# Mutating an antibody Fv against a sigma-70-like protein

The target was a sigma-70-like protein from Dinghuibacter, possibly a single domain of it. Its site was largely helical, with a hydrophobic patch flanked by charged side chains.

Target sequence: MPDGQLVALLVKGDFAAYGQLIRRHQLLINKLGFVLTGDRKRASELVVATLMVLWTEREKVKDTIPFPCYLLELIVRLHKRNPPYLSDN

Starting Fv: VH: QVQLQQSGPEVVKPGASVKMSCKASGYTFTDYYMHWVRQKPGQGLDWIGYIDPEEGFFDYDEKFKGKATLTSDTSTSTAYMELSSLRSEDTAVYYCAREGEGYSEVLLLAYWGQGTLVTVSS VL: DIVMTQSPDSLAVSLGERVTMNCKSSQSLLLSDLNINFLAWYQQKPGQSPKLLIYWGSKRLSGVPDRFSGSGSGTDFTLTISSVQAEDVAVYYCQQYLSPYTFGGGTKLEIK

The predicted pose of the binder on its target:
């Protein structure tokens, strides 16, 4: 099933389509997480956060760009919101 | 450091409206959703809704539709909640809360204001 | 709506005792592909705002003491305090964040 069909199902709350998108693109998003953070633990946390936001904001998913490009936009947005000097946790 | 400073307590009559503020500092206001939570005296927490200060999106829990109105002013980094048609059962502490910036705190209410007590008294 | 039910409503224990409190959701909160739950725990001490303790069902936020642990998956979750301290007097809330936000009714912890 093409990404576009899976995304249309995801937007409608189809949890199985969400799972298929995760499995299909997991190598890509794991690599992106590591490139952005340089650390395996931080990369894993960023990837999980990104996928949770993908689900909760599924109605906002852009269908005007390829899904891997949307994943890149989302993971970068979340990474930028966590600059080290602003965190005191 | 992130701070959410809420406006002072309000005492109002039934049927009135109140508008409270939550002034944010220590971060870029438009980067994070602002949530609102009610806590009635001696009771638990009720999520009211959120606003996205950047894009203007909002959502409310169903029981607060028509009761609460969420707005924000990006020039002052301030979120607002207006409660209308107040009744005695609306007496509560109202919190603003921001999601966390750490990856582990995304979607979670990590920063809380001190609360605004609203007392609806006949 | 996802209903969150906590038990017990309150409990009182001696210092140093192990306590458990339960949280049940009306729907599964499990993201099975990542084995992560959309469940958090908050602590609210008397006169204070809530404080986030546990995320993803089981992970402690940085700075939260080791005596706090979250467990469970799907619909049944537990918060455990291995050795209760005086500063742990609070109400504890679970929260789902799969379909916006719903809090449990809370469990009040008292000493003695």
């Amino acid at each position: 099933m093409p990404d576009g069909q899976l995304v249309a199902l995801l937007v409608k709350g189809d949890f199985a389509a969400y799972g298929q998108l995760i499995r299909r693109h997991q190598l890509l998003i794991n690599k992106l997480g590591f490139v952005l953070t340089g650390d395996r633990k931080r990369a894993s946390e960023l990837v999980v956060a990104t996928l949770m936001v993908l689900w909760t904001e599924r109605e906002k998913v852009k269908d005007t760009i390829p899904f891997p490009c949307y994943l890149l936009e989302l993971i970068v947005r979340l990474h930028k919101r966590n600059p080290p000097y602003l965190s005191d946790n | 450091q992130v701070q959410l400073q809420q406006s002072g307590p309000e005492v109002v009559k039934p049927g009135a409206s109140v508008k409270m503020s939550c002034k944010a500092s220590g971060y870029t206001f438009t980067d994070y959703y602002m949530h609102w939570v009610r806590q009635k005296p001696g009771q638990g927490l009720d999520w009211i809704g959120y606003i996205d200060p950047e894009e203007g999106f909002f959502d409310y829990d169903e029981k607060f539709k028509g009761k609460a109105t969420l707005t924000s002013d990006t020039s002052t980094s301030t979120a607002y909640m207006e409660l209308s048609s107040l009744r005695s059962e609306d007496t509560a502490v109202y919190y603003c809360a921001r999601e966390g910036e750490g990856y582990s705190e995304v979607l979670l209410l990590a920063y809380w204001g001190q609360g605004t007590l609203v007392t609806v008294s006949s | 709506d996802i209903v969150m039910t906590q038990s017990p409503d309150s409990l009182a224990v001696s210092l140093g005792e192990r306590v458990t409190m339960n949280c049940k959701s009306s729907q599964s909160l499990l993201l099975s592909d990542l084995n992560i739950n959309f469940l958090a725990w908050y602590q609210q001490k008397p006169g204070q705002s809530p404080k986030l303790l546990i995320y993803w069902g089981s992970k402690r936020l940085s700075g939260v003491p080791d005596r706090f642990s979250g467990s469970g998956s799907g619909t049944d979750f537990t918060l455990t305090i291995s050795s209760v301290q005086a500063e742990d007097v609070a109400v504890y809330y679970c929260q789902q964040y799969l379909s916006p936000y719903t809090f449990g009714g809370g469990t009040k912890l008292e000493i003695k």

All structures and binding effects described here were predicted by computer, and none was measured at the bench. Numbering runs sequentially along each chain. Antibody residues are labelled heavy or light, and unlabelled residues belong to the target.

In the starting model, the light chain surrounded Met52, while heavy CDR1 and CDR3 met at Arg81. Each variant was compared with the reference, meaning the best design up to that point.

## Light L31T

Light Leu31, in CDR1, rested against Tyr18. With threonine there, predicted affinity was essentially unchanged, and the mutation was not kept. Threonine only grazed Tyr18, but light Asp33 reached Gly19 and light Leu34 traded Val48 for Ile22, perhaps compensating.

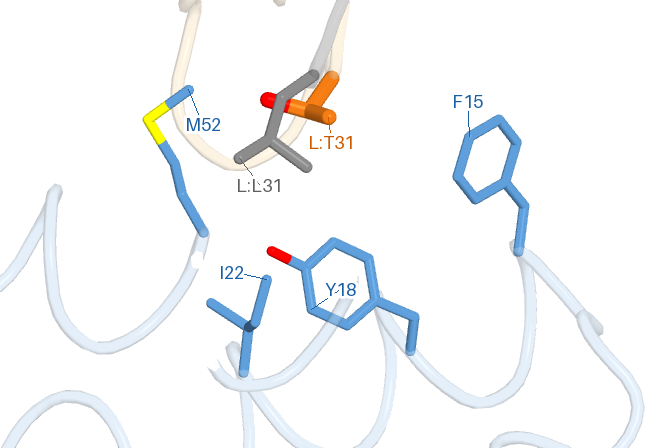
Light L31T, with the old side chain gray, the new one orange, and target Phe15, Tyr18, Ile22 and Met52 blue. Each close-up shows one of several predicted models, with close polar atoms joined by dashes; the text follows the consensus of the predictions, so the two can differ.

## Heavy F57Y

Heavy Phe57, in CDR2, lay against Lys60. The tyrosine variant scored above the reference and replaced it. The ring kept the same contact. A hydroxyl may suit these polar surroundings, but no new interaction explained the gain.

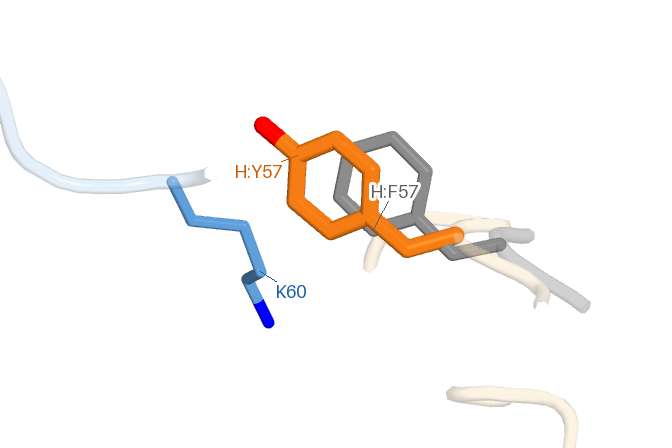
Heavy F57Y beside target Lys60.

## Heavy S104N

Heavy Ser104, in CDR3, had no stable partner on the target. Predicted affinity fell with asparagine, so serine stayed. The amide hydrogen-bonded to Tyr85, while light Trp56 lost contact with Glu45. The new bond may have come at the cost of fit elsewhere.

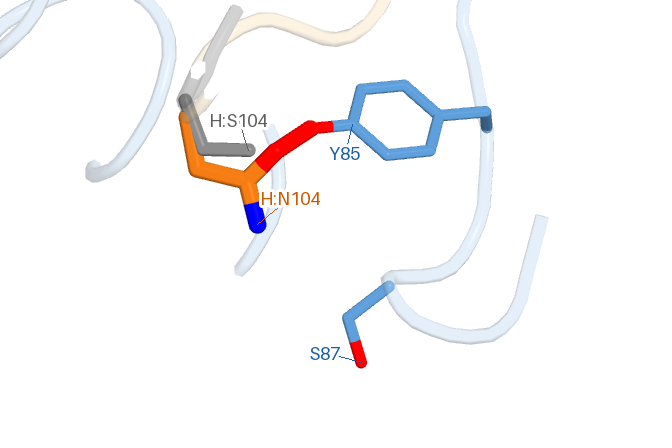
Heavy S104N near target Tyr85 and Ser87.

## Heavy Y32R

Heavy Tyr32, in CDR1, hydrogen-bonded to the backbone of Arg81. Arginine scored level with the reference and was not adopted. It also bonded to that backbone, which probably explained why so different a side chain was tolerated.

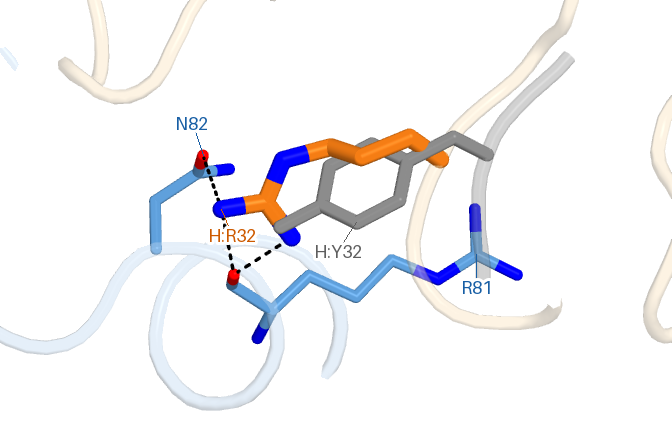
Heavy Y32R with target Arg81 and Asn82.

## Heavy D31Y/S104N and light D33Q

Heavy Asp31, in CDR1, bonded to Arg81 through its backbone, and heavy Ser104 had no lasting contact. Light Asp33, in CDR1, touched Ile22 and formed a salt bridge with Arg23. Predicted binding was stronger, and all three mutations entered the reference.

Heavy Tyr31 kept the backbone bond and lay against Lys80 and Arg81, whose long side chains offer a ring ample surface. Light Gln33 contacted Phe15 and Tyr18 and hydrogen-bonded to the Phe15 backbone. Heavy Asn104 now touched Glu45. No single mutation could be credited: heavy S104N had scored below the reference alone, so it was either outweighed or behaved differently here.

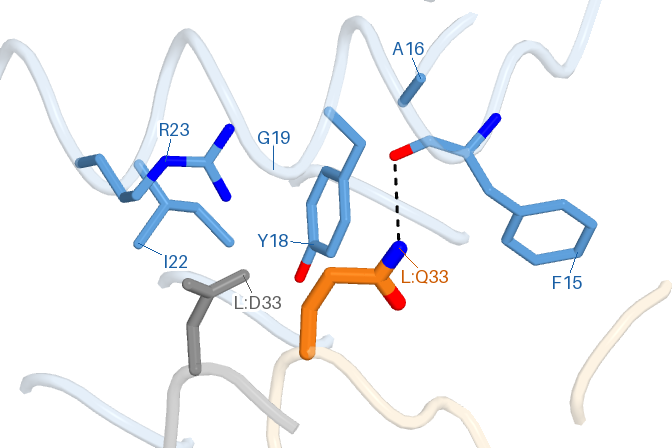
Light D33Q among target Phe15, Tyr18, Ile22 and Arg23.

## Heavy Y32F

Heavy Tyr32 both leaned on Arg81 and bonded to its backbone. Removing the hydroxyl left predicted affinity about where it was, and the reference stood. Phenylalanine kept only the packing, suggesting that the bond was dispensable while a ring remained.

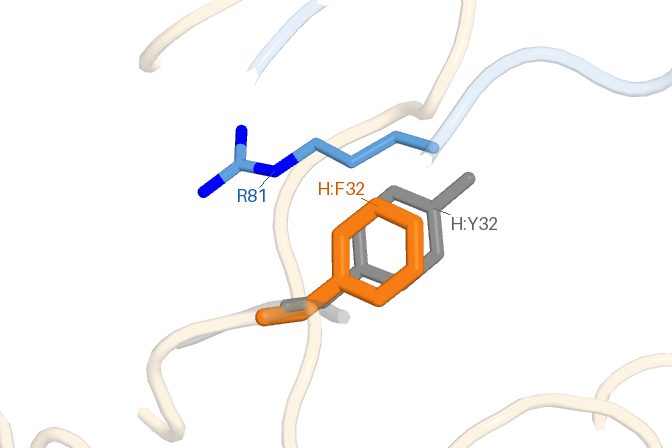
Heavy Y32F next to target Arg81.

## Heavy Y31F and light Y97V/S99H

Heavy Tyr31 contacted Lys80 and Arg81. In CDR3, light Tyr97 skimmed Met52 and Thr56, and light Ser99 hardly reached Arg58. This variant scored far below the reference.

Heavy Phe31 still touched Arg81 but lost its backbone bond and the Lys80 contact. Light Val97 remained marginal, and light His99 hydrogen-bonded to Arg58. Elsewhere, heavy Asp59 approached the like-charged Glu59, and heavy Tyr103 lost a bond to Arg42. Repulsion and lost bonds plausibly contributed, though the responsible mutation was unclear.

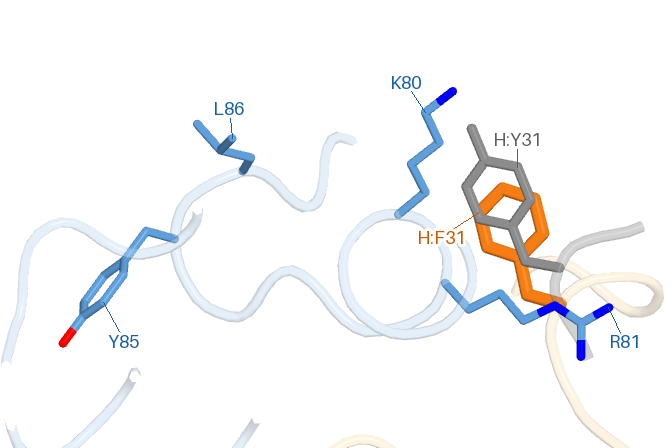
Heavy Y31F with target Lys80, Arg81, Tyr85 and Leu86.

## Heavy L107N

Heavy Leu107, in CDR3, covered Met52, Val53 and Thr56. Asparagine was expected neither to help nor to hurt, and leucine was retained. The amide touched only Thr56 but hydrogen-bonded to it, while heavy Val106 picked up Val53. These gains may have balanced the lost hydrophobic contact.

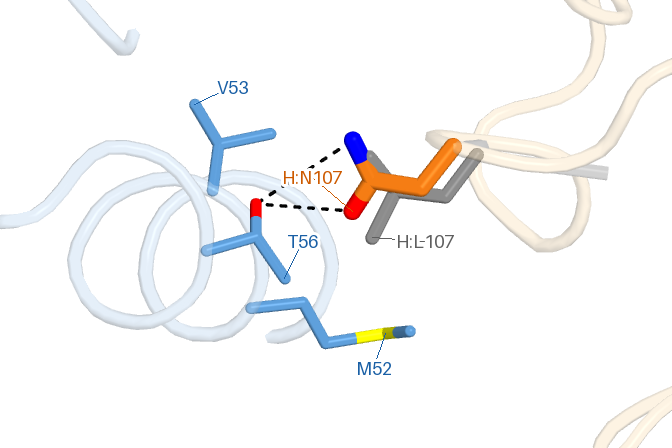
Heavy L107N facing target Met52, Val53 and Thr56.

## Heavy Y57W/Y103N and light I36T

Heavy Tyr57 touched Lys60, and light Ile36, in CDR1, touched Met52. Heavy Tyr103, in CDR3, nestled against Glu45, Leu46 and Asn82 and hydrogen-bonded to Arg42 and His79. Predicted affinity fell sharply with the three mutations.

Heavy Trp57 and light Thr36 kept their partners. Heavy Asn103 bonded to Asn82 instead of Arg42 and His79, and heavy Glu101 lost its backbone bond to Asn82. This pointed toward heavy CDR3 without isolating the cause.

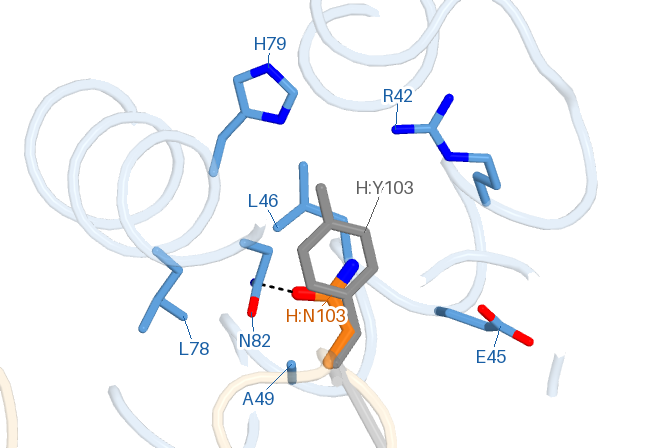
Heavy Y103N, one of three mutations, near target Arg42, His79 and Asn82.

## Heavy Y103N

Here heavy Tyr103, which bridged Arg42 and His79, was replaced alone. Predicted binding was weaker. Asparagine touched Glu45, Leu46 and Ala49 but was apparently too short to make either bond. The loss was milder than in the triple variant, suggesting that the other mutations had added to that decline.

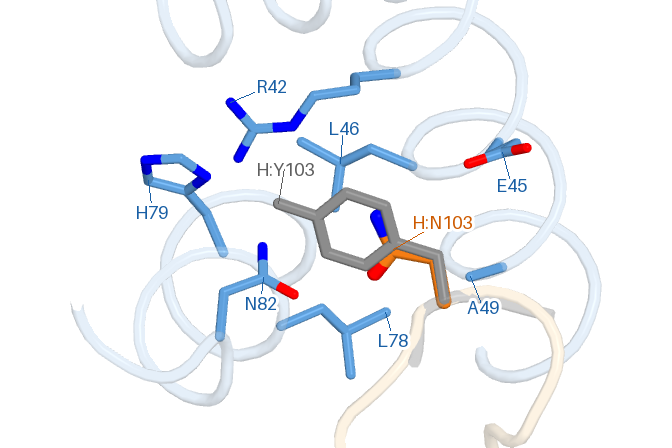
Heavy Y103N amid target Arg42, Glu45, Leu46, Ala49 and His79.

## Heavy Y32G and light L31F/L34I

Heavy Tyr32 held Arg81. Light Leu31 now contacted Phe15, Tyr18 and Trp55, and nearby light Leu34 met Leu51 and Met52. The combination was expected to hurt binding greatly.

Light Phe31 kept the same partners, and light Ile34 lost Met52. Heavy Gly32 made no stable contact, and Arg81 lost its links to heavy Tyr31 and heavy Glu99, pairing instead with heavy Asp52 and heavy Glu54. Removing a large side chain may have unsettled Arg81, although the light mutations could also have mattered.

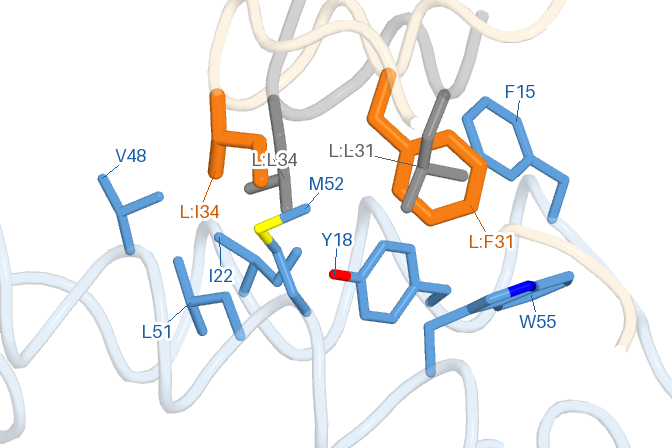
Light L31F/L34I with target Phe15, Tyr18, Leu51, Met52 and Trp55.

## Heavy Y103I

Heavy Tyr103 combined ring packing with bonds to Arg42 and His79. With isoleucine, predicted binding was much weaker. Contacts with Glu45, Leu46 and Asn82 survived, but this side chain could not hydrogen-bond. Heavy Glu101 also lost its bond to Asn82, and heavy Asn104 left Glu45, so the branched residue may have distorted the loop.

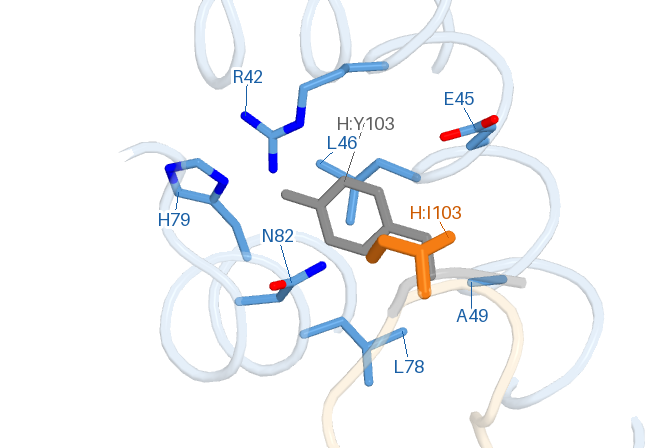
Heavy Y103I among target Arg42, Glu45, Leu46, His79 and Asn82.

## Heavy Y31H

Heavy Tyr31 lay along Lys80 and Arg81, with a backbone bond to the latter. Histidine scored about the same and was not carried forward. It lost the bond but touched both residues, suggesting that a smaller polar ring could supply the packing.

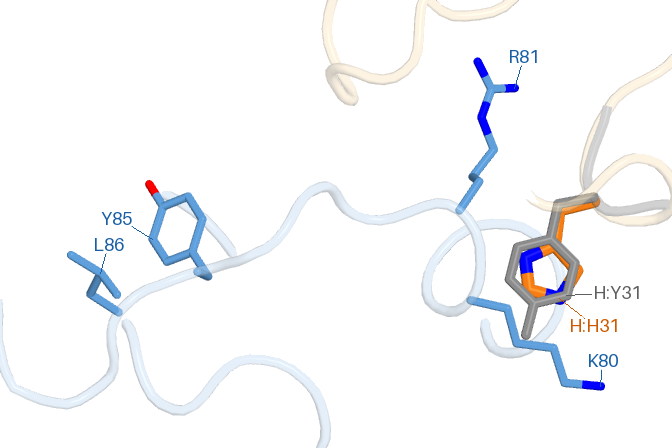
Heavy Y31H beside target Lys80 and Arg81.

## Heavy Y103H

Histidine next replaced heavy Tyr103, the partner of Arg42 and His79. The variant scored below the reference. The new ring touched Glu45, Leu46 and Ala49 and bonded to the backbones of Leu78 and Arg81, while heavy CDR1 contacts shifted toward Asn82 and Pro83. These substitutes apparently did not make up for tyrosine's reach.

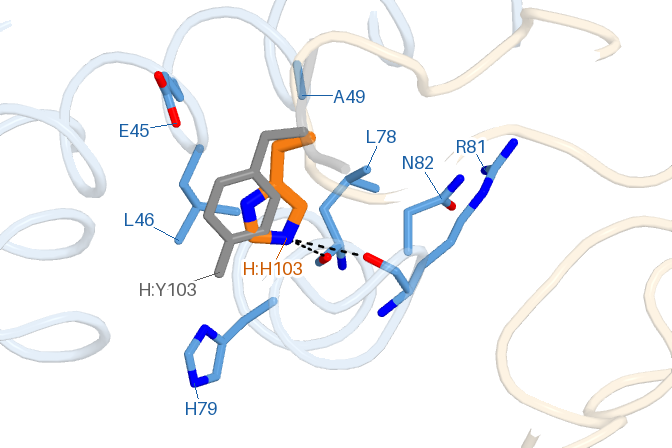
Heavy Y103H with target Glu45, Leu46, Ala49, Leu78 and Arg81.

## Heavy E101R/Y103E and light I36Q

The backbone of heavy Glu101 bonded to Asn82, heavy Tyr103 spanned Arg42 and His79, and light Ile36 sat on Met52. Predicted affinity fell steeply. The complex could not be modelled reliably, so no new contacts could explain the result. Placing glutamate near Glu45 was one possible liability.

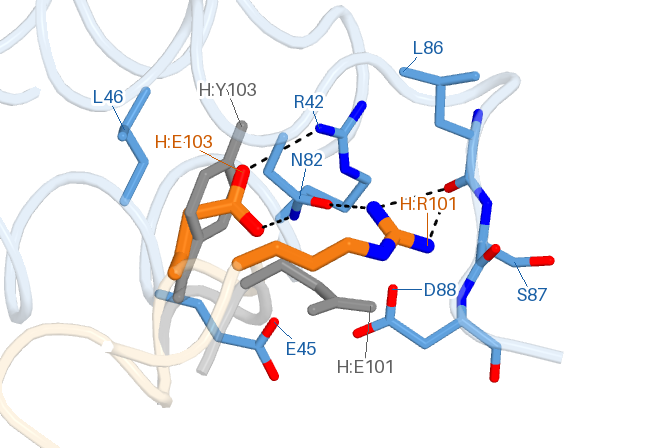
Heavy E101R/Y103E with target Arg42, Glu45, Leu46 and Asn82.

## The final design

The best design carried heavy D31Y/F57Y/S104N and light D33Q. It scored far above the start, and its interface was predicted with confidence.

Final Fv: VH: QVQLQQSGPEVVKPGASVKMSCKASGYTFTYYYMHWVRQKPGQGLDWIGYIDPEEGYFDYDEKFKGKATLTSDTSTSTAYMELSSLRSEDTAVYYCAREGEGYNEVLLLAYWGQGTLVTVSS VL: DIVMTQSPDSLAVSLGERVTMNCKSSQSLLLSQLNINFLAWYQQKPGQSPKLLIYWGSKRLSGVPDRFSGSGSGTDFTLTISSVQAEDVAVYYCQQYLSPYTFGGGTKLEIK

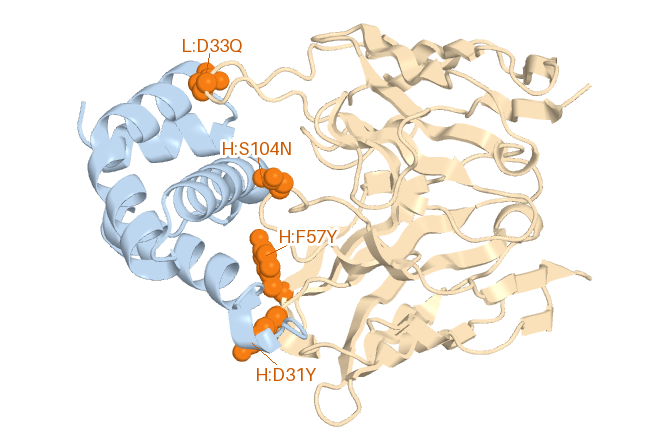
The final complex, with the target pale blue, the antibody pale orange and the mutated side chains as orange spheres.

## What this target wants from a binder

The predictions most clearly favored tyrosine at heavy 103, packing against Glu45 and Leu46 while bonding to Arg42 and His79. Asparagine, histidine and especially isoleucine scored below it.

Around Arg81, the favored arrangement had a polar ring at heavy 31, a large side chain at heavy 32 and a salt bridge from heavy Glu99. Beside Lys60, tyrosine was preferred to phenylalanine at heavy 57.

Hydrophobic residues covered Met52, including heavy Val106 and light Leu34, Ile36, Phe38 and Trp56, although heavy 107 tolerated asparagine. Light Gln33 fitted beside Phe15, but was tested only in combination.

The predictions argued against replacing heavy Tyr103 and, less directly, against glycine at heavy 32 or bringing like charges together. They did not favor adding a hydrogen bond for its own sake, since several variants gained one and still lost predicted affinity.